The starting design was a 125-residue nanobody whose three CDR loops met a mostly helical patch on its target, a DUF3263 domain-containing protein. All structures and binding effects described here were computed, not measured in a laboratory.

Target sequence: MGVTVPYMEPGELAERERSILALERRGFTGPGAKERAIREELGLAPVRYYQLLNALLDDPRALAADPVTVNRLRRVRQSRRTER

Starting nanobody: QVQLVETGGGLVQTGGSLRLSCKASGRTSGIRAMGWFRQAPGKERDFVAKIFSISSTTTYADSVKGRFTISRDNASNMVYLLMNNLKPEDTAVYYCAATRRQSDDLNSEKDYDYWGQGTQVTVSS

Residues are numbered sequentially along each chain, not by an antibody scheme. In the nanobody, CDR2 residues Phe52, Ser55 and Thr57 gathered around target Glu15 and Arg18, while Ile54 reached target Ser19, Glu41 and Leu42. Arg32 in CDR1 hydrogen-bonded to the backbone of target Glu41, and Asp104 in CDR3 formed a salt bridge with target Arg18. Each variant was compared with the best design so far, its parent sequence.

The first mutation, S55K, replaced a serine that hydrogen-bonded to target Glu15 and rested against Arg18. The variant's affinity was estimated to be far lower than that of the parent sequence. It could not be placed reliably on the target, perhaps because lysine was too long for the serine's space.

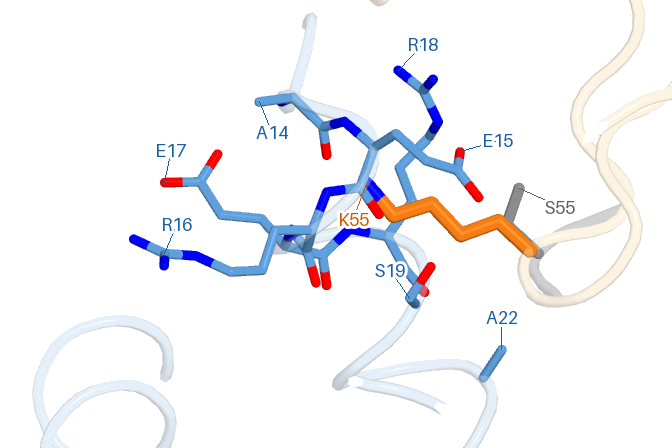
S55K overlaid on the parent's pose near target Glu15 and Arg18, with the old side chain gray, the new one orange and target residues blue. Here and below, any dashes link polar atoms that lie close in one sampled model; the text follows the consensus of the predictions, so the two can differ.

F52P removed an aromatic ring that lay against target Glu15. The result was predicted to be a much looser binder. No convincing complex emerged; proline probably both lost the ring's contact and constrained the backbone.

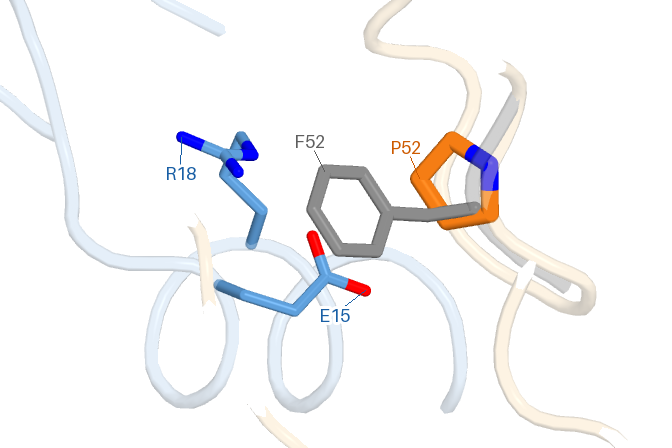
F52P overlaid on the parent's pose beside target Glu15 and Arg18.

S55N exchanged the hydroxyl bonded to target Glu15 for an amide. The modelled interaction was severely undermined, leaving the binding geometry uncertain. Asparagine can also hydrogen-bond, so polarity alone was apparently not enough.

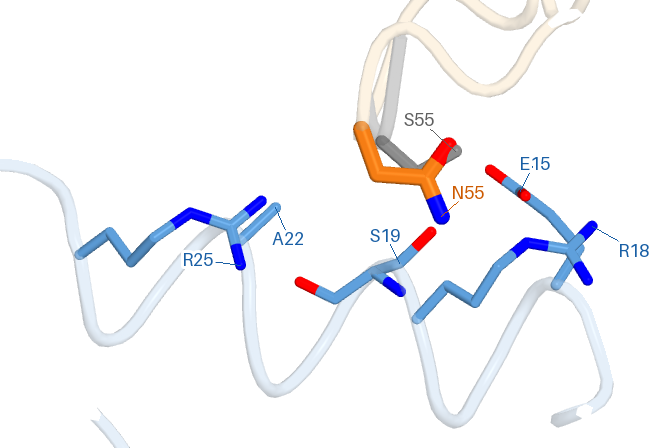
S55N overlaid on the parent's pose near target Glu15, Arg18 and Ser19.

D104E lengthened the acidic residue that touched target Ala14, bonded to the Glu15 backbone and paired with Arg18. Predicted binding held steady, and the mutation was not kept. Glutamate lost the salt bridge but bonded to the backbones of target Glu15 and Arg16, plausibly an even trade.

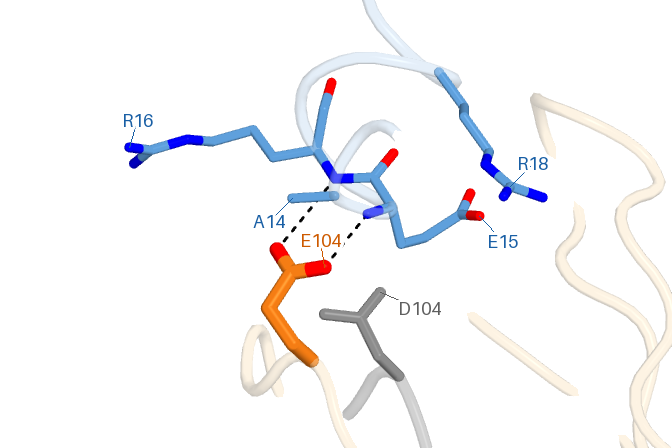
D104E beside target Ala14, Glu15, Arg16 and Arg18.

I54N put a polar side chain where isoleucine nestled against target Ser19, Glu41 and Leu42. It greatly impaired computed binding. The variant had no dependable placement, suggesting that this spot needed a nonpolar group.

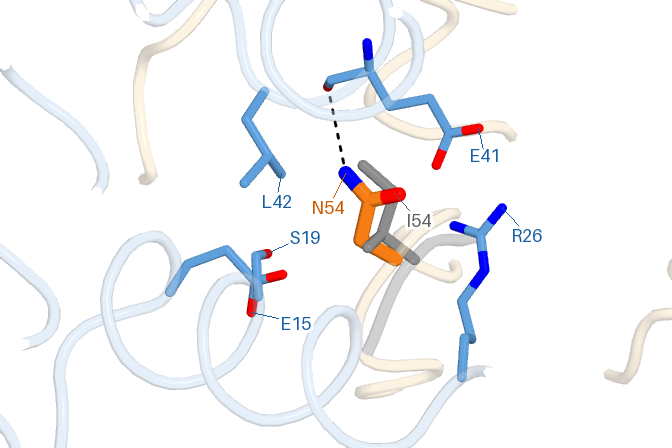
I54N near target Ser19, Glu41 and Leu42.

S108D added a charge at a CDR3 position with no lasting target contact. Estimated affinity was close to that of the parent sequence, which was retained. The aspartate also stayed clear of the target, probably explaining the indifference.

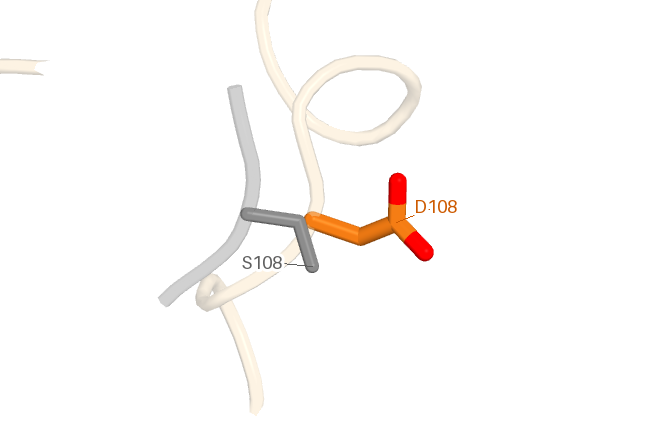
S108D, with no target residue close enough to be drawn.

I54L+S55L changed both the isoleucine against target Ser19, Glu41 and Leu42 and the serine against Glu15 and Arg18. This variant was predicted to bind far more loosely. Its position on the target was unresolved, and either leucine could have been responsible.

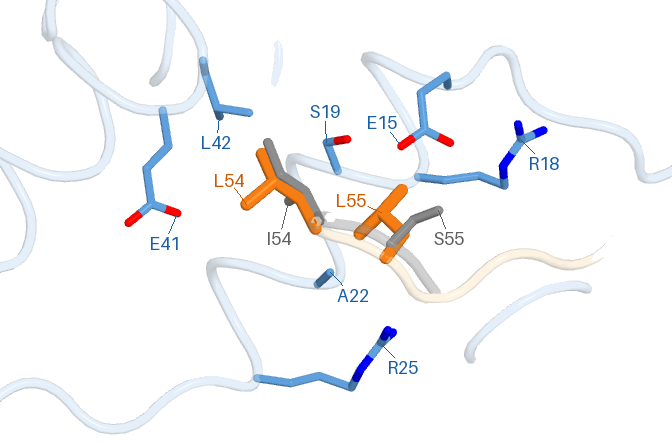
I54L+S55L overlaid on the parent's pose near target Glu15, Arg18 and Leu42.

F52L+D104E altered the ring on target Glu15 and the salt-bridge partner of Arg18. The pair badly undermined the modelled interaction, and no trustworthy pose remained. Since D104E alone had been tolerated, losing the ring was the likelier cause.

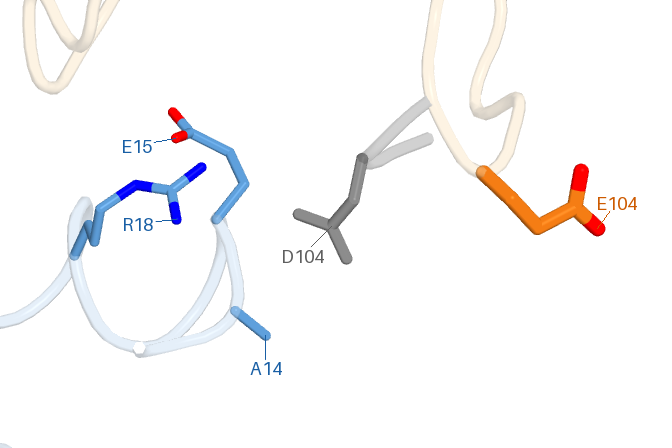
D104E from this pair, overlaid on the parent's pose near target Ala14, Glu15 and Arg18.

S55Y placed a phenol ring where serine met target Glu15 and Arg18. Predicted binding weakened sharply, with no well-defined complex. Tyrosine kept a hydroxyl, but presumably held it too far out to stand in for serine's.

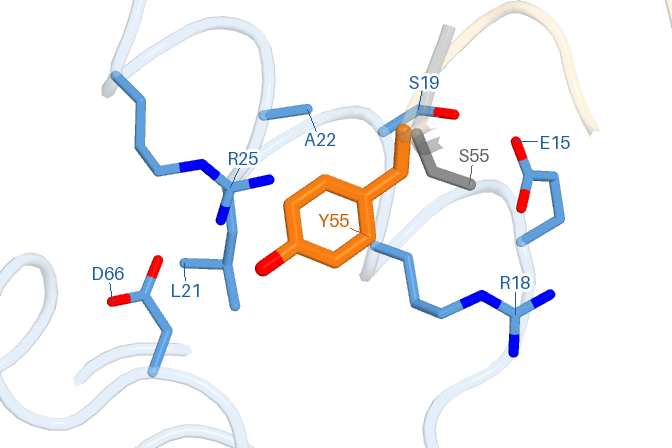
S55Y overlaid on the parent's pose near target Glu15, Arg18 and Ala22.

S55E made that same hydrogen-bond partner of target Glu15 acidic. It heavily impaired computed binding, and the nanobody again lacked a reliable placement. With positive, neutral and negative replacements all disfavored, their shared problem seemed to be size.

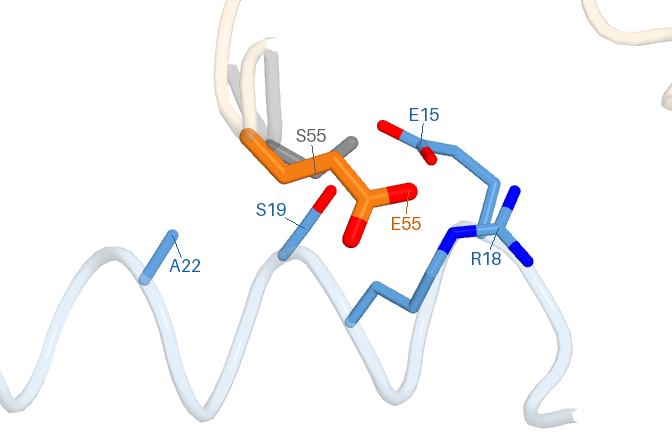
S55E overlaid on the parent's pose near target Glu15, Arg18 and Ser19.

Q102L replaced a CDR3 glutamine that only grazed target Leu42. The variant's estimated affinity was higher, and it became the parent sequence. The pose shifted and Leu102 settled against target Glu15. Even charged residues have nonpolar carbons along their stems, and leucine may have covered these.

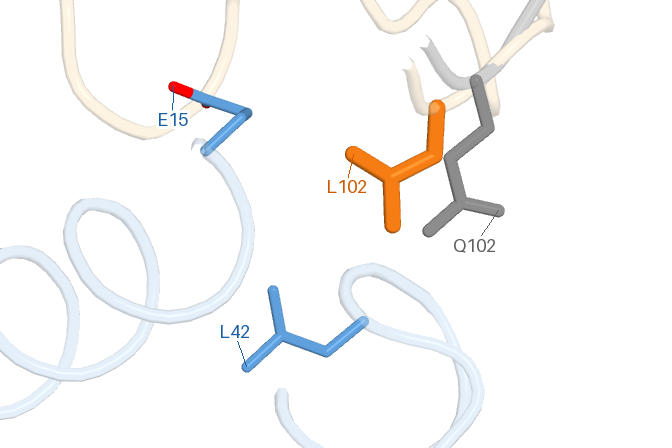
Q102L near target Glu15 and Leu42.

L102F+N107Y enlarged the leucine on target Glu15 and replaced a CDR3 asparagine that had no consistent contact. The result was predicted to bind about as tightly as the parent sequence and was not adopted. Phe102 touched target Glu15, Arg16 and Leu42, and Tyr107 reached target Pro6, so the contacts did not explain the lack of gain.

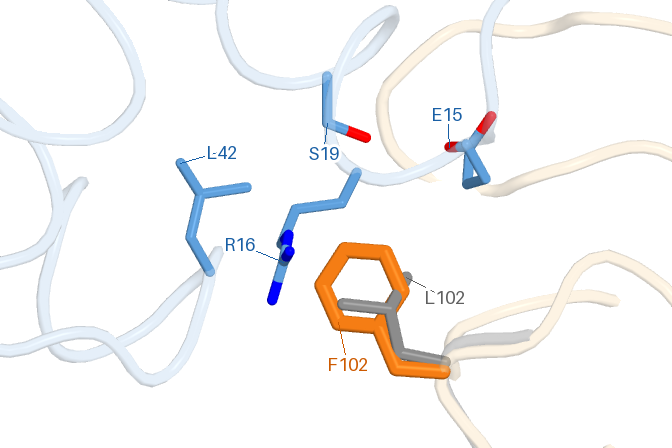
L102F near target Glu15, Arg16 and Leu42, with the parent overlaid on the new pose.

I54V trimmed a carbon from the side chain touching target Ser19, Glu41 and Leu42. The modelled interaction was reinforced, and Val54 was carried forward. It kept the same partners, leaving the gain unexplained, though a smaller branched, nonpolar residue may simply have fitted more easily.

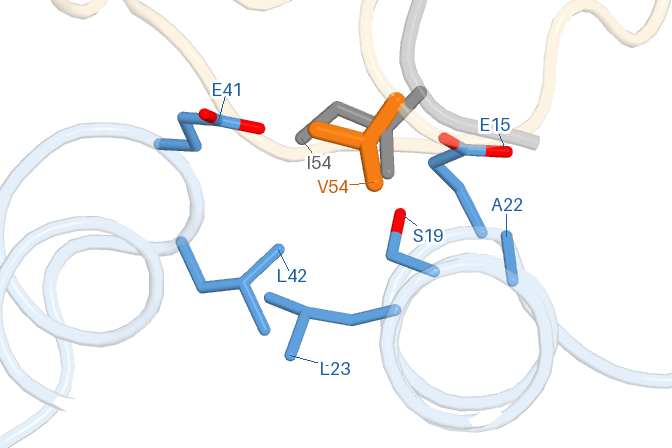
I54V among target Ser19, Glu41 and Leu42.

F52Y added a hydroxyl to the ring lying on target Glu15. Predicted binding was essentially unchanged, so the parent sequence stayed. Tyrosine made the same contact, suggesting that the ring was what mattered.

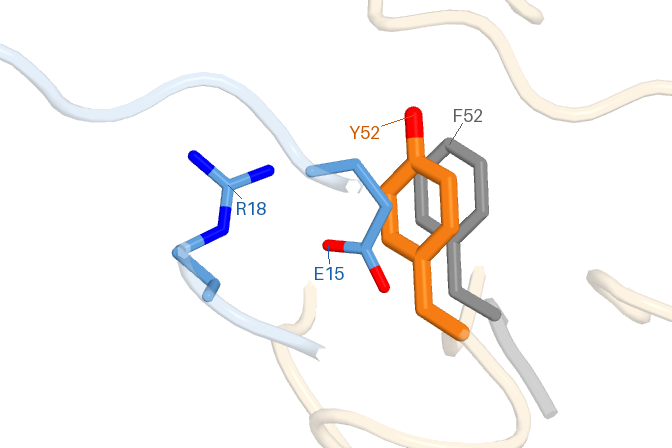
F52Y beside target Glu15 and Arg18.

F52Y+L102K combined that ring change at target Glu15 with replacement of the leucine, which by now touched target Glu15 and Arg16. Together they greatly impaired computed binding. Tyr52 kept its contact, but the pose shifted and Lys102 merely brushed target Leu42 and Gly43. Nanobody Arg32 and Asp104 lost their bonds to the target backbone, and the salt bridge broke. Because F52Y alone was neutral, lysine was the likely cause, perhaps because its charge resisted burial.

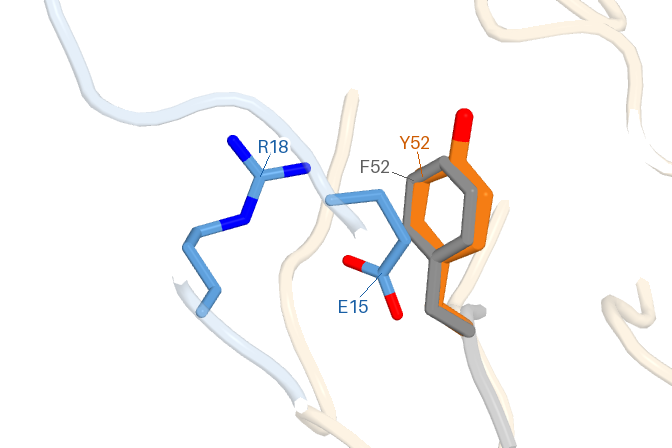
F52Y in the F52Y+L102K variant, beside target Glu15 and Arg18.

F52Y+S103I paired the same change at target Glu15 with mutation of a CDR3 serine that had no stable contact. Affinity was estimated to exceed that of the parent sequence, and both mutations were kept. Tyr52 stayed on target Glu15, which Ile103 only skimmed. Elsewhere, nanobody Arg32 gained a bond to the backbone of target Glu40 and Leu102 reached target Leu42, while Thr57 stopped leaning on target Arg18. Given the neutral result for F52Y alone, isoleucine probably helped indirectly, by adjusting the loop.

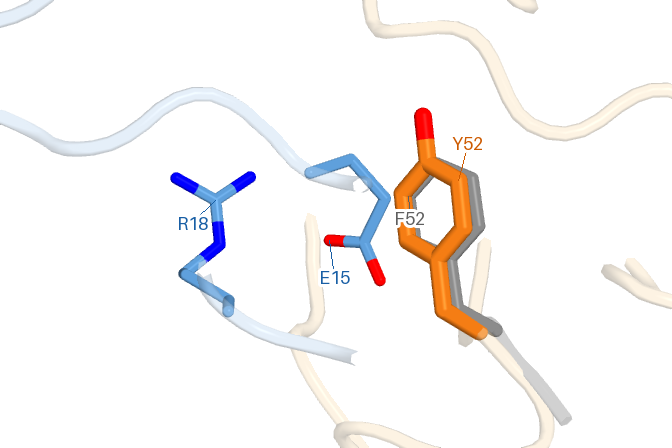
F52Y in the F52Y+S103I variant, beside target Glu15 and Arg18.

Y52K swapped the ring against target Glu15 for a flexible, positively charged chain. The variant was predicted to be a far looser binder and could not be positioned with confidence. An opposite charge near the glutamate was apparently no substitute for a flat aromatic surface.

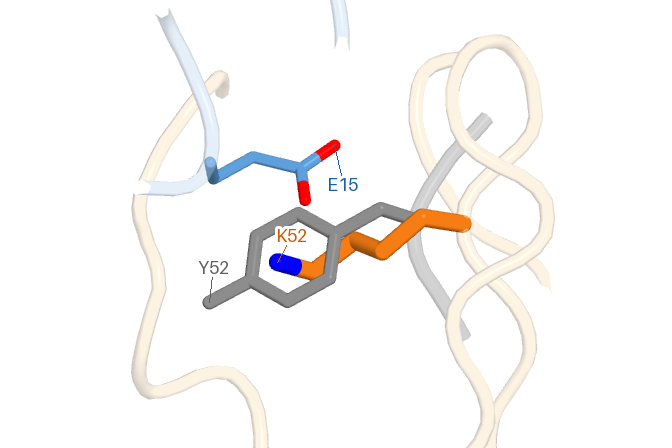
Y52K beside target Glu15.

Y52F+L102V restored phenylalanine against target Glu15 and shortened the leucine spanning target Glu15, Arg16 and Leu42. The modelled interaction was strongly undermined. Phe52 held its contact, but Val102 made no lasting one. Nanobody Thr57 leaned on target Arg18 again, while the salt bridge and the bond to target Glu40 disappeared. Valine's short reach was the likelier explanation, although neither mutation was tested alone in this parent sequence.

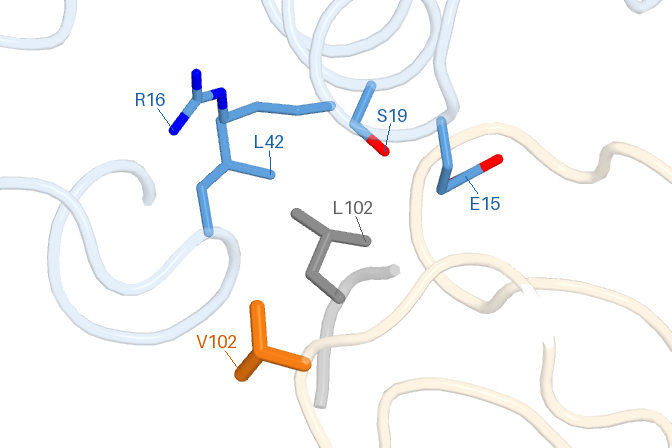
L102V near target Glu15, Arg16, Ser19 and Leu42.

The best design overall carried F52Y+I54V+Q102L+S103I. It was predicted to bind far better than the starting nanobody, with a confidently modelled interface.

Final nanobody: QVQLVETGGGLVQTGGSLRLSCKASGRTSGIRAMGWFRQAPGKERDFVAKIYSVSSTTTYADSVKGRFTISRDNASNMVYLLMNNLKPEDTAVYYCAATRRLIDDLNSEKDYDYWGQGTQVTVSS

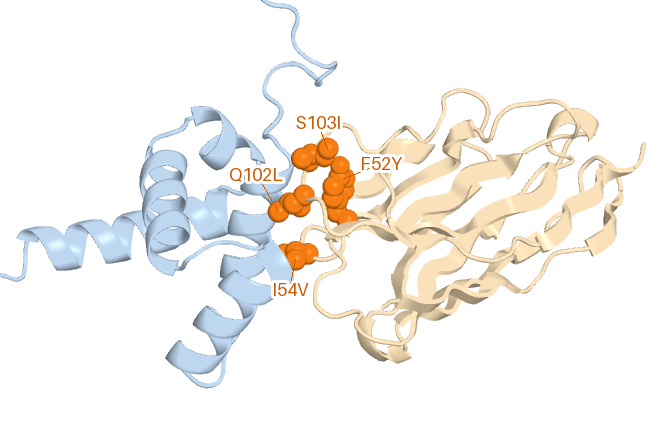
The whole final complex, with the target pale blue, the nanobody pale orange and side chains that differ from the start as orange spheres.

The predictions favored a binder that surrounded target Glu15 and Arg18 while reaching across to Glu40, Glu41 and Leu42. In CDR2, that meant an aromatic ring at position 52, a compact nonpolar side chain at 54, preferably valine, and a small hydrogen-bonding serine at 55. In CDR3, it meant a hydrophobic residue with leucine's reach at 102, plus isoleucine at 103, which was tested only alongside Tyr52.

The binder's polar anchors were Arg32 on the backbone of target Glu40 and Glu41, Thr57 on target Arg18, and Asp104, which linked target Arg18 and the Glu15 backbone and tolerated a change to glutamate. The predictions argued against enlarging Ser55, removing the ring at 52 or making 54 polar and, on the evidence of paired mutations, against lysine or valine at 102.